The target is a GST N-terminal domain-containing protein from Grimontia sp. AD028, and the sequence used here may represent just one of its domains.

Target sequence: MNKIFKNAGLMPSKTIHTKKGRSMPELNAHNLYHKNYCPFCLKVRAALKMMNLDVALVDVGADREAYQELVTEGGRGMVPCLRIEHDDGTVEWMYESDDIIEYFEENFAK

The binder is a nanobody, numbered sequentially along its chain rather than by an antibody convention.

Starting design: EVQLQASGGGLVQAGGSLRLSCAASRSISDLDFVGWYRQAPGKQRELVASIFNDGEKLYPDSVKGRFAISRDNAENTVYLQMNSLKPEDTAVYYCNTVAGKRRDFWGQGTQVTVSS

Backbone model:
């Protein structure tokens, strides 16, 4: 198993917080891969502001290595994309602005 | 659906100023953000200013200090004040937002031409 897929490490105890049955990762385990000229990226950033959530940004237009990581590890060079590092060390790549907004609404916002 | 229409472009000498207007089909106070973008021939579209509904503004370094975005809810309009214009600011300028469904509608832009 490589780091694009689930790690071989111990799984956390089961939970009902996500559709994958994992405990919810802390906010600081999230990174939003984005480009400044992308309107859908701005939509996600606006939604995060309204939820008062401070999520780290990775500008793939300015950072060539981050773009390469998005393509190779995420599978597509498209933004916005949310990188989620789970407690068991696996990394999830979530594409699509509406899915990303819904994820934060359901798990971090009231 | 909301539609945004950019206007106010024209020809201006280097060092000059120009104010662009972005008129909305519905109240701009309902929009999460409004962004100003530009595209020169053969170049990728780039963001030059955005204003979020909490009033926060974002500018790339290429225009910071020269461009100012503002919102006038009474006129239902977002403005882009462009000062100290340079020939490299020559482009078609657009305003845009994303509201509701996943559609990327840019509409017609407004041409800004800066002569040396």
């Amino acid at each position: 198993m490589n780091k694009i897929f689930k790690n071989a490490g111990l799984m956390p105890s089961k939970t009902i917080h996500t559709k994958k049955g994992r405990s919810m990762p802390e906010l600081n385990a999230h990174n939003l891969y984005h480009k400044n000229y992308c309107p859908f990226c701005l939509k996600v950033r606006a939604a995060l502001k309204m939820m008062n959530l401070d999520v780290a940004l990775v500008d793939v237009g300015a950072d060539r290595e981050a773009y390469q990581e998005l393509v190779t590890e995420g599978g597509r060079g498209m933004v916005p994309c949310l990188r989620i590092e789970h407690d068991d060390g696996t990394v999830e790549w979530m594409y699509e602005s509406d899915d990303i907004i819904e994820y934060f609404e359901e798990n971090f916002a009231k | 659906e909301v539609q945004l229409q950019a206007s106010g472009g024209g020809l201006v000498q280097a060092g000059g100023s120009l104010r662009l207007s972005c008129a909305a089909s519905r109240s701009i106070s309902d929009l999460d953000f409004v962004g100003w973008y530009r595209q020169a021939p053969g170049k990728q579209r780039e963001l030059v200013a955005s204003i979020f509904n909490d009033g926060e503004k974002l500018y790339p370094d290429s225009v910071k200090g020269r461009f100012a975005i503002s919102r006038d809810n009474a006129e239902n309009t977002v403005y882009l004040q462009m000062n100290s214009l340079k020939p490299e600011d020559t482009a078609v300028y657009y305003c845009n937002t994303v509201a509701g469904k996943r559609r990327d509608f840019w509409g017609q832009g407004t041409q800004v031409t800066v002569s040396s």

The site is largely helical. It presents the target's nonpolar Pro39, Leu42, Ala46 and Met50, interspersed with the basic Lys43, Arg45 and Lys49, while Tyr37 lies in an adjoining loop. The starting nanobody meets this surface with all three CDRs and part of its framework. Every structure and outcome below is a computational prediction, and none is a laboratory measurement. Each trial modifies the best design so far, termed the incumbent, and is judged against it.

## Trial 1: Asn53

With N53E in CDR2, the modelled interface deteriorates. The binder's Asn53 rests against the target's Met50, whereas the glutamate variant cannot be placed with confidence. A longer, charged side chain is plausibly a poor neighbour for a nonpolar methionine.

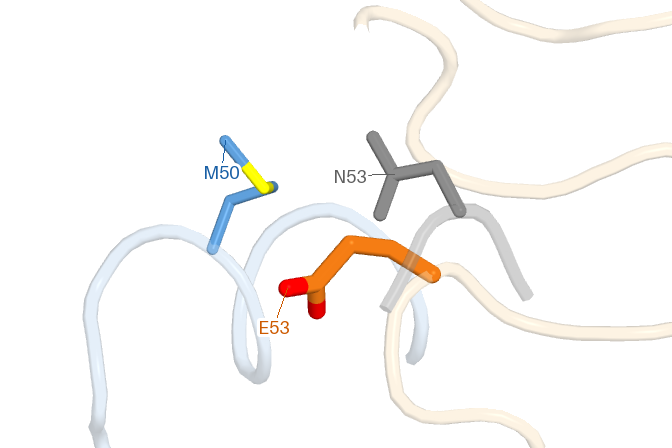
N53E beside the target's Met50, with the old side chain in gray, the new one in orange and target residues in blue, as in all the close-ups. Each close-up shows one of several predicted models, with close polar atoms joined by dashes; the description keeps to bonds found in a majority of the models.

## Trial 2: Glu56 and Arg103

Combining E56L in CDR2 with R103F in CDR3 makes the modelled interface deteriorate. In the incumbent, Glu56 forms a salt bridge with the target's Lys49, and Arg103 only grazes its Phe40. The variant has no reliable pose. Leucine cannot sustain the charge pair, which is a likely cost, but this trial does not separate the two replacements.

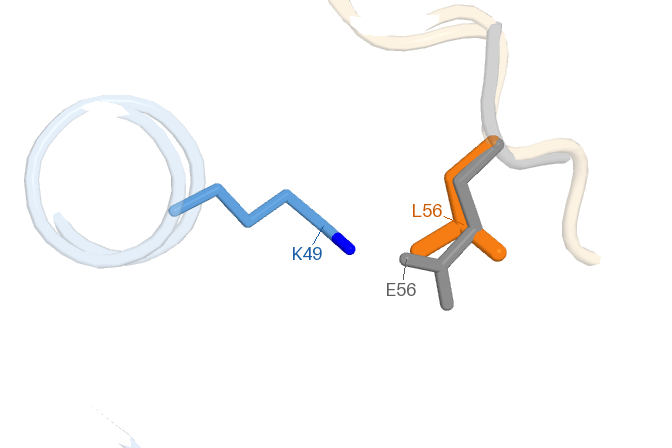
E56L near the target's Lys49, with the variant laid onto the earlier design's pose.

## Trial 3: Val98

The modelled interface deteriorates under V98G in CDR3. The binder's Val98 lies against the target's Pro39, Phe40 and Lys43, and without it the placement becomes uncertain. Glycine removes the nonpolar side chain and loosens the backbone, either of which could be responsible.

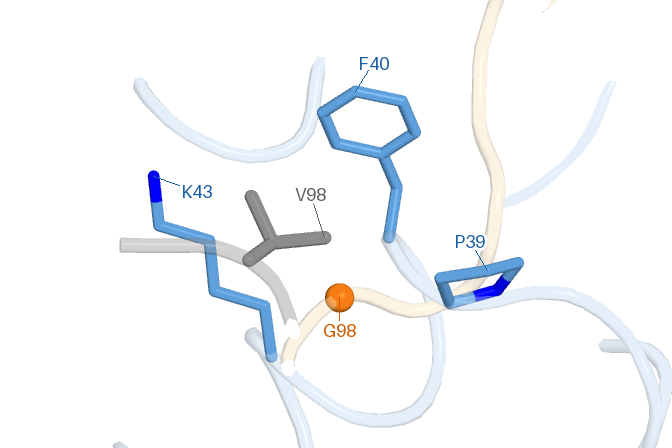
V98G with the target's Pro39, Phe40 and Lys43, the variant superposed on the earlier pose.

## Trial 4: Asp32

D32G, in CDR1, improves the modelled interface and gives a new incumbent. Asp32 sits against the target's Ala46, while glycine only brushes Ala46 and Met50, and the nanobody shifts on the site. Removing a carboxylate from a nonpolar patch may let the rest of the binder settle more favorably.

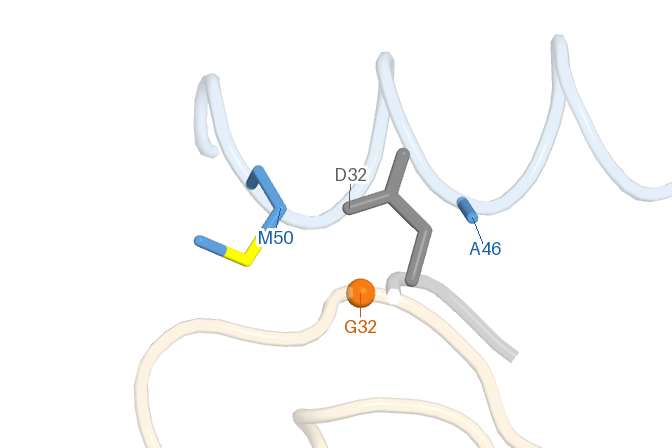
D32G alongside the target's Ala46 and Met50.

## Trial 5: Asp54 and Ala99

When D54W in CDR2 accompanies A99H in CDR3, the modelled interface deteriorates sharply. The incumbent's Asp54 leans on the target's Lys49 and forms a salt bridge with it, while Ala99 contacts the target's Pro39. No dependable pose emerges for the variant. Lost charge and added bulk are both possible causes, and neither replacement can be singled out.

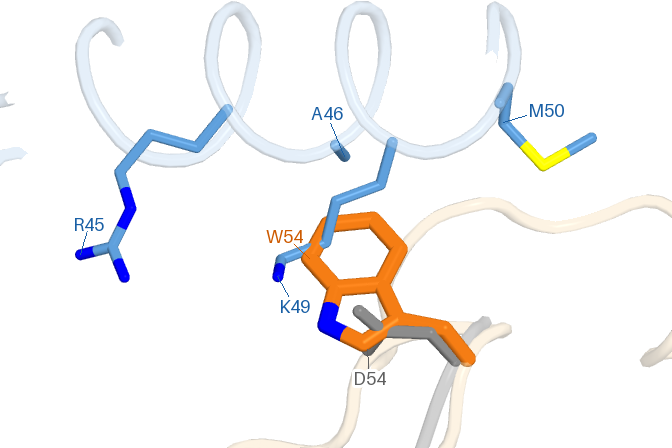
D54W among the target's Arg45, Ala46, Lys49 and Met50, with the variant laid onto the earlier pose.

## Trial 6: Glu56

E56L on its own makes the modelled interface deteriorate severely. In the shifted pose, the binder's Glu56 pairs with both Arg45 and Lys49 of the target, and the leucine variant lacks a well-defined placement. This replacement is thus sufficient for a large loss, probably because it deprives these basic residues of an acidic partner.

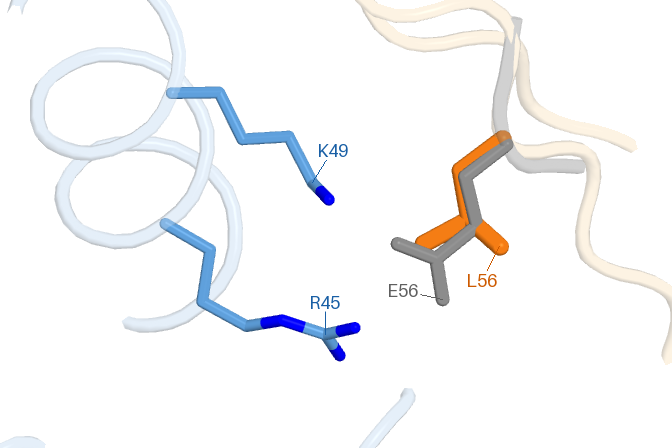
E56L near the target's Arg45 and Lys49, the variant overlaid on the earlier pose.

## Trial 7: Arg103

After R103I in CDR3, the modelled interface is essentially unchanged, so the incumbent stands. Arg103 has no persistent contact with the target, and isoleucine makes only a glancing approach to its Pro39 and Lys43. The position appears peripheral enough to tolerate either side chain.

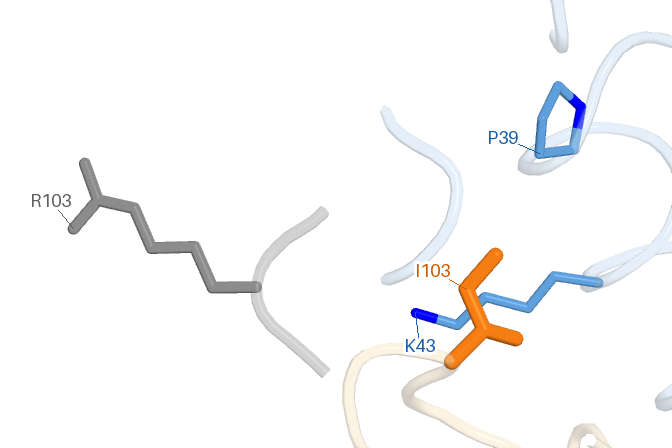
R103I with the target's Pro39 and Lys43, the old binder laid onto the new pose.

## Trial 8: Asp54

The single replacement D54Y causes the modelled interface to deteriorate. Aspartate supplies both close contact and a salt bridge to the target's Lys49, but with tyrosine the pose is unresolved. Although aromatic rings can interact well with lysine, a compact acid seems better suited to this spot.

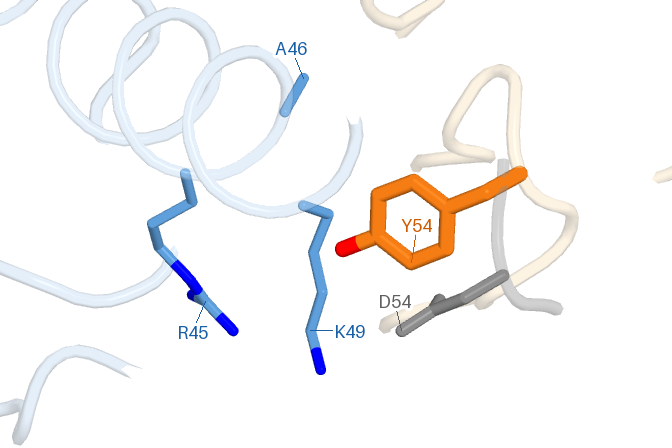
D54Y beside the target's Arg45, Ala46 and Lys49.

## Trial 9: Phe52

With F52W in CDR2, the modelled interface deteriorates markedly. The binder's Phe52 covers the target's Ala46 and contacts Arg45 and Lys49, whose long side chains offer nonpolar stretches. The tryptophan variant cannot be positioned reliably, which suggests that the larger ring does not fit the space between them.

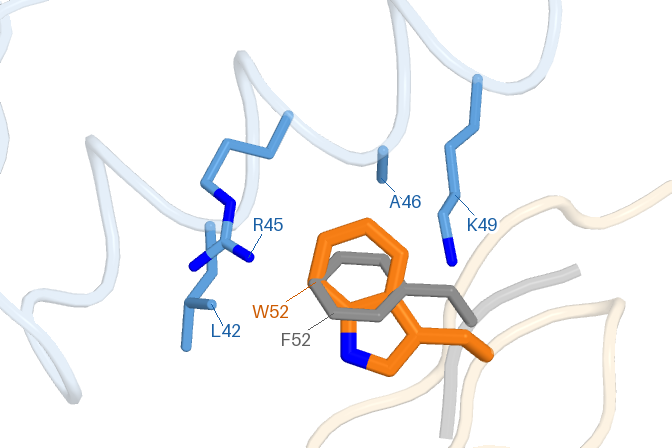
F52W with the target's Leu42, Arg45, Ala46 and Lys49.

## Trial 10: Phe33

The modelled interface improves with F33L in CDR1, and this replacement joins D32G in the incumbent. Both phenylalanine and leucine nestle against the target's Leu42, so the contacts alone do not explain the gain. A smaller, more adaptable hydrophobic side chain may simply fit better.

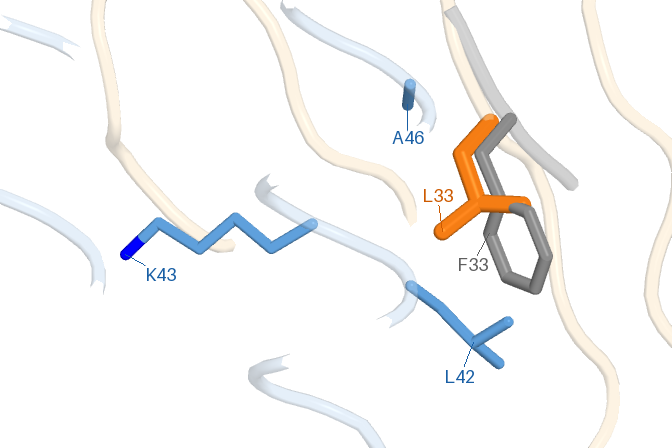
F33L next to the target's Leu42, Lys43 and Ala46.

## Trial 11: Asp54

Under D54E, the modelled interface deteriorates sharply. Glutamate preserves both the close contact and the salt bridge with the target's Lys49, leaving the loss unexplained by contacts. Its extra methylene might disturb the geometry of CDR2. Taken with the tyrosine variant, this suggests that the position needs aspartate's short reach as well as its charge.

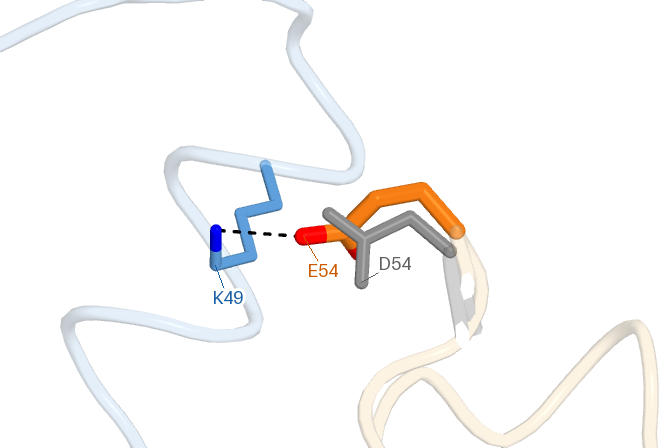
D54E and the target's Lys49.

## Trial 12: Tyr59

Y59M, in CDR2, leaves the modelled interface about level, and the incumbent is retained. The binder's Tyr59 makes a backbone hydrogen bond to the target's Tyr37, which methionine only skims. Meanwhile, the binder's Leu58 gains contact with the target's Leu42, so the loss and the gain may offset each other.

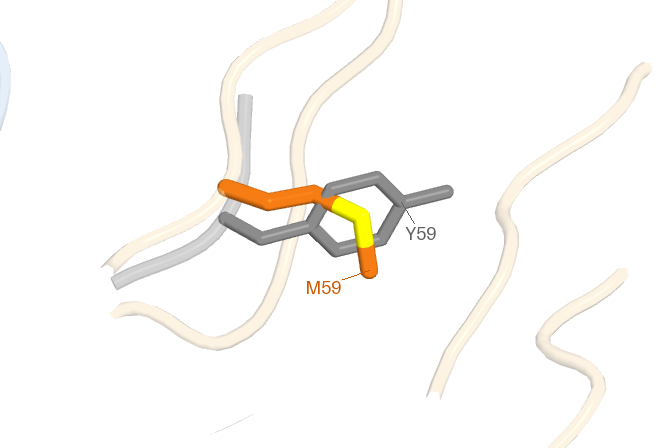
Y59M, with no target residue close enough to be drawn.

## Trial 13: Phe52 and Asp54

F52I together with D54E makes the modelled interface deteriorate severely. The incumbent's Phe52 spans the target's Leu42, Arg45, Ala46 and Lys49, and Asp54 pairs with Lys49, whereas the variant has no trustworthy pose. Isoleucine may cover this surface less well than a flat ring, but D54E alone already produces a large loss, so the share due to F52I is unknown.

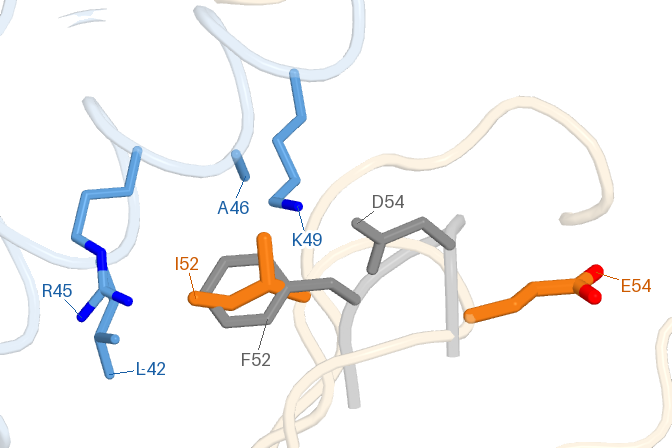
F52I and D54E with the target's Leu42, Arg45, Ala46 and Lys49.

## Trial 14: Ser50 and Arg102

With S50V in CDR2 and R102M in CDR3, the modelled interface improves, and both are carried forward. Binder position 50 only grazes the target's Leu42, whether as serine or valine. Arg102 lies against the target's Asp98, while Met102 instead contacts its Ala47 and Ile101 and makes a backbone hydrogen bond to Lys43. Methionine's flexible, nonpolar chain suits such a patch, although the gain can be credited only to the pair.

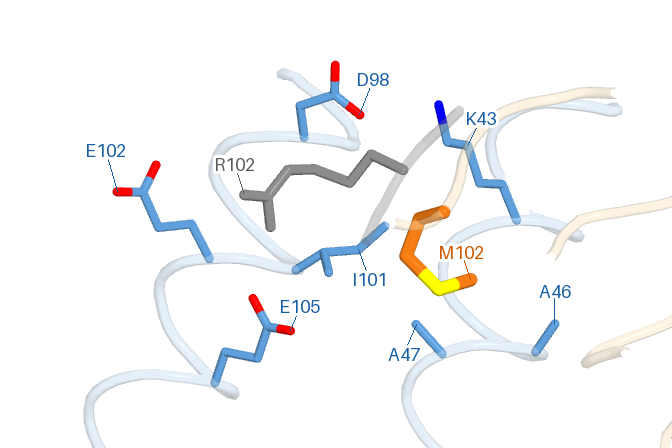
R102M among target residues including Lys43, Ala47, Asp98 and Ile101.

## Trial 15: Asn53

N53D makes the modelled interface deteriorate. Asparagine contacts the target's Met50, but aspartate keeps no consistent contact with the target. Since the two are nearly the same size, and glutamate also fares poorly here, negative charge is the likeliest common cause.

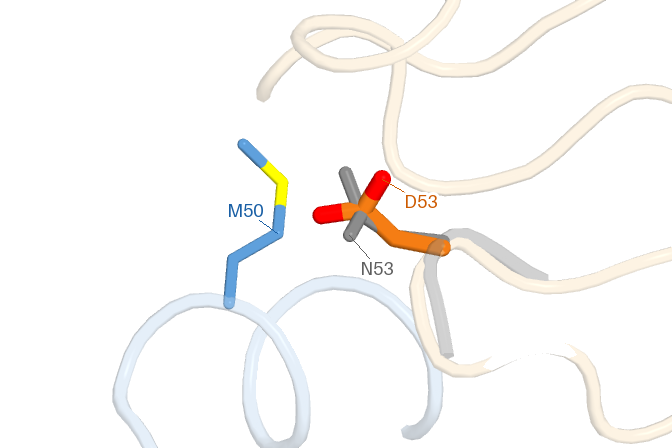
N53D near the target's Met50.

## Trial 16: Leu31 and Met102

The modelled interface deteriorates when L31V in CDR1 is combined with the reversion M102R, and the incumbent stays. Leucine and valine at position 31 both lightly touch the target's Met50. Arg102, however, loses methionine's contacts with the target's Ala47 and Ile101, along with the backbone hydrogen bond to Lys43. This is consistent with a useful role for Met102, though an effect of L31V cannot be excluded.

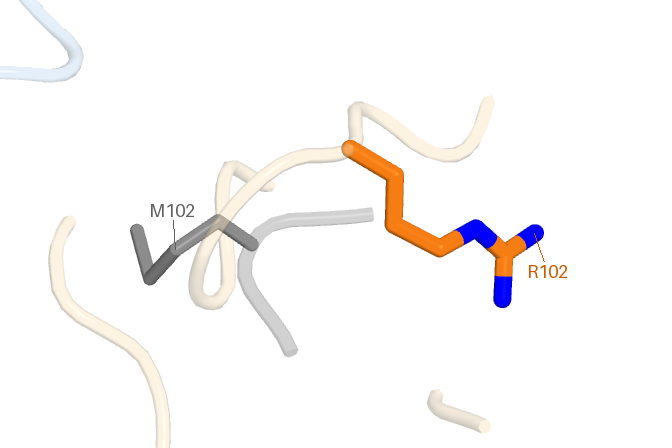
M102R, with the old binder laid onto the new pose and no target residue near enough to be drawn.

## The resulting design

The best design overall carries D32G, F33L, S50V and R102M. Its modelled interface is greatly improved over that of the starting nanobody and is predicted with confidence.

Final design: EVQLQASGGGLVQAGGSLRLSCAASRSISDLGLVGWYRQAPGKQRELVAVIFNDGEKLYPDSVKGRFAISRDNAENTVYLQMNSLKPEDTAVYYCNTVAGKMRDFWGQGTQVTVSS

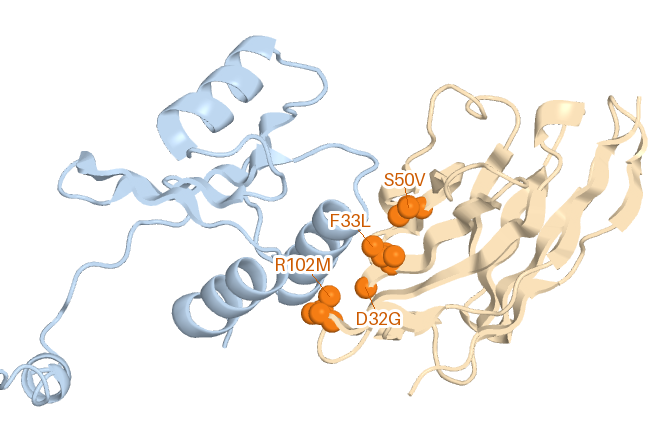
The whole final complex, with the target in pale blue, the binder in pale orange and the side chains that differ from the start as orange spheres.

The predictions favor a binder whose CDR2 sets acidic residues against the target's basic ones: a short aspartate at 54 for Lys49, and glutamate at 56 for Arg45 and Lys49. Beside them, Phe52 covers the helix around the target's Leu42 and Ala46, and the neutral Asn53 meets Met50. In CDR1, glycine is favored over aspartate at 32, and leucine over phenylalanine at 33. In CDR3, Val98 supplies nonpolar contact with the target's Lys43, and methionine at 102 reaches Ala47 and Ile101, although its benefit is never tested alone. The binder's Leu47, Tyr59 and Pro60 engage the target's Tyr37, with position 59 also tolerating methionine.

The same predictions argue against acidic residues at 32 and 53, a longer or aromatic side chain at 54, leucine at 56, tryptophan at 52 and glycine at 98. Overall, they favor negative charge placed precisely at the target's Arg45 and Lys49, with uncharged side chains of moderate size over the neighbouring nonpolar surface.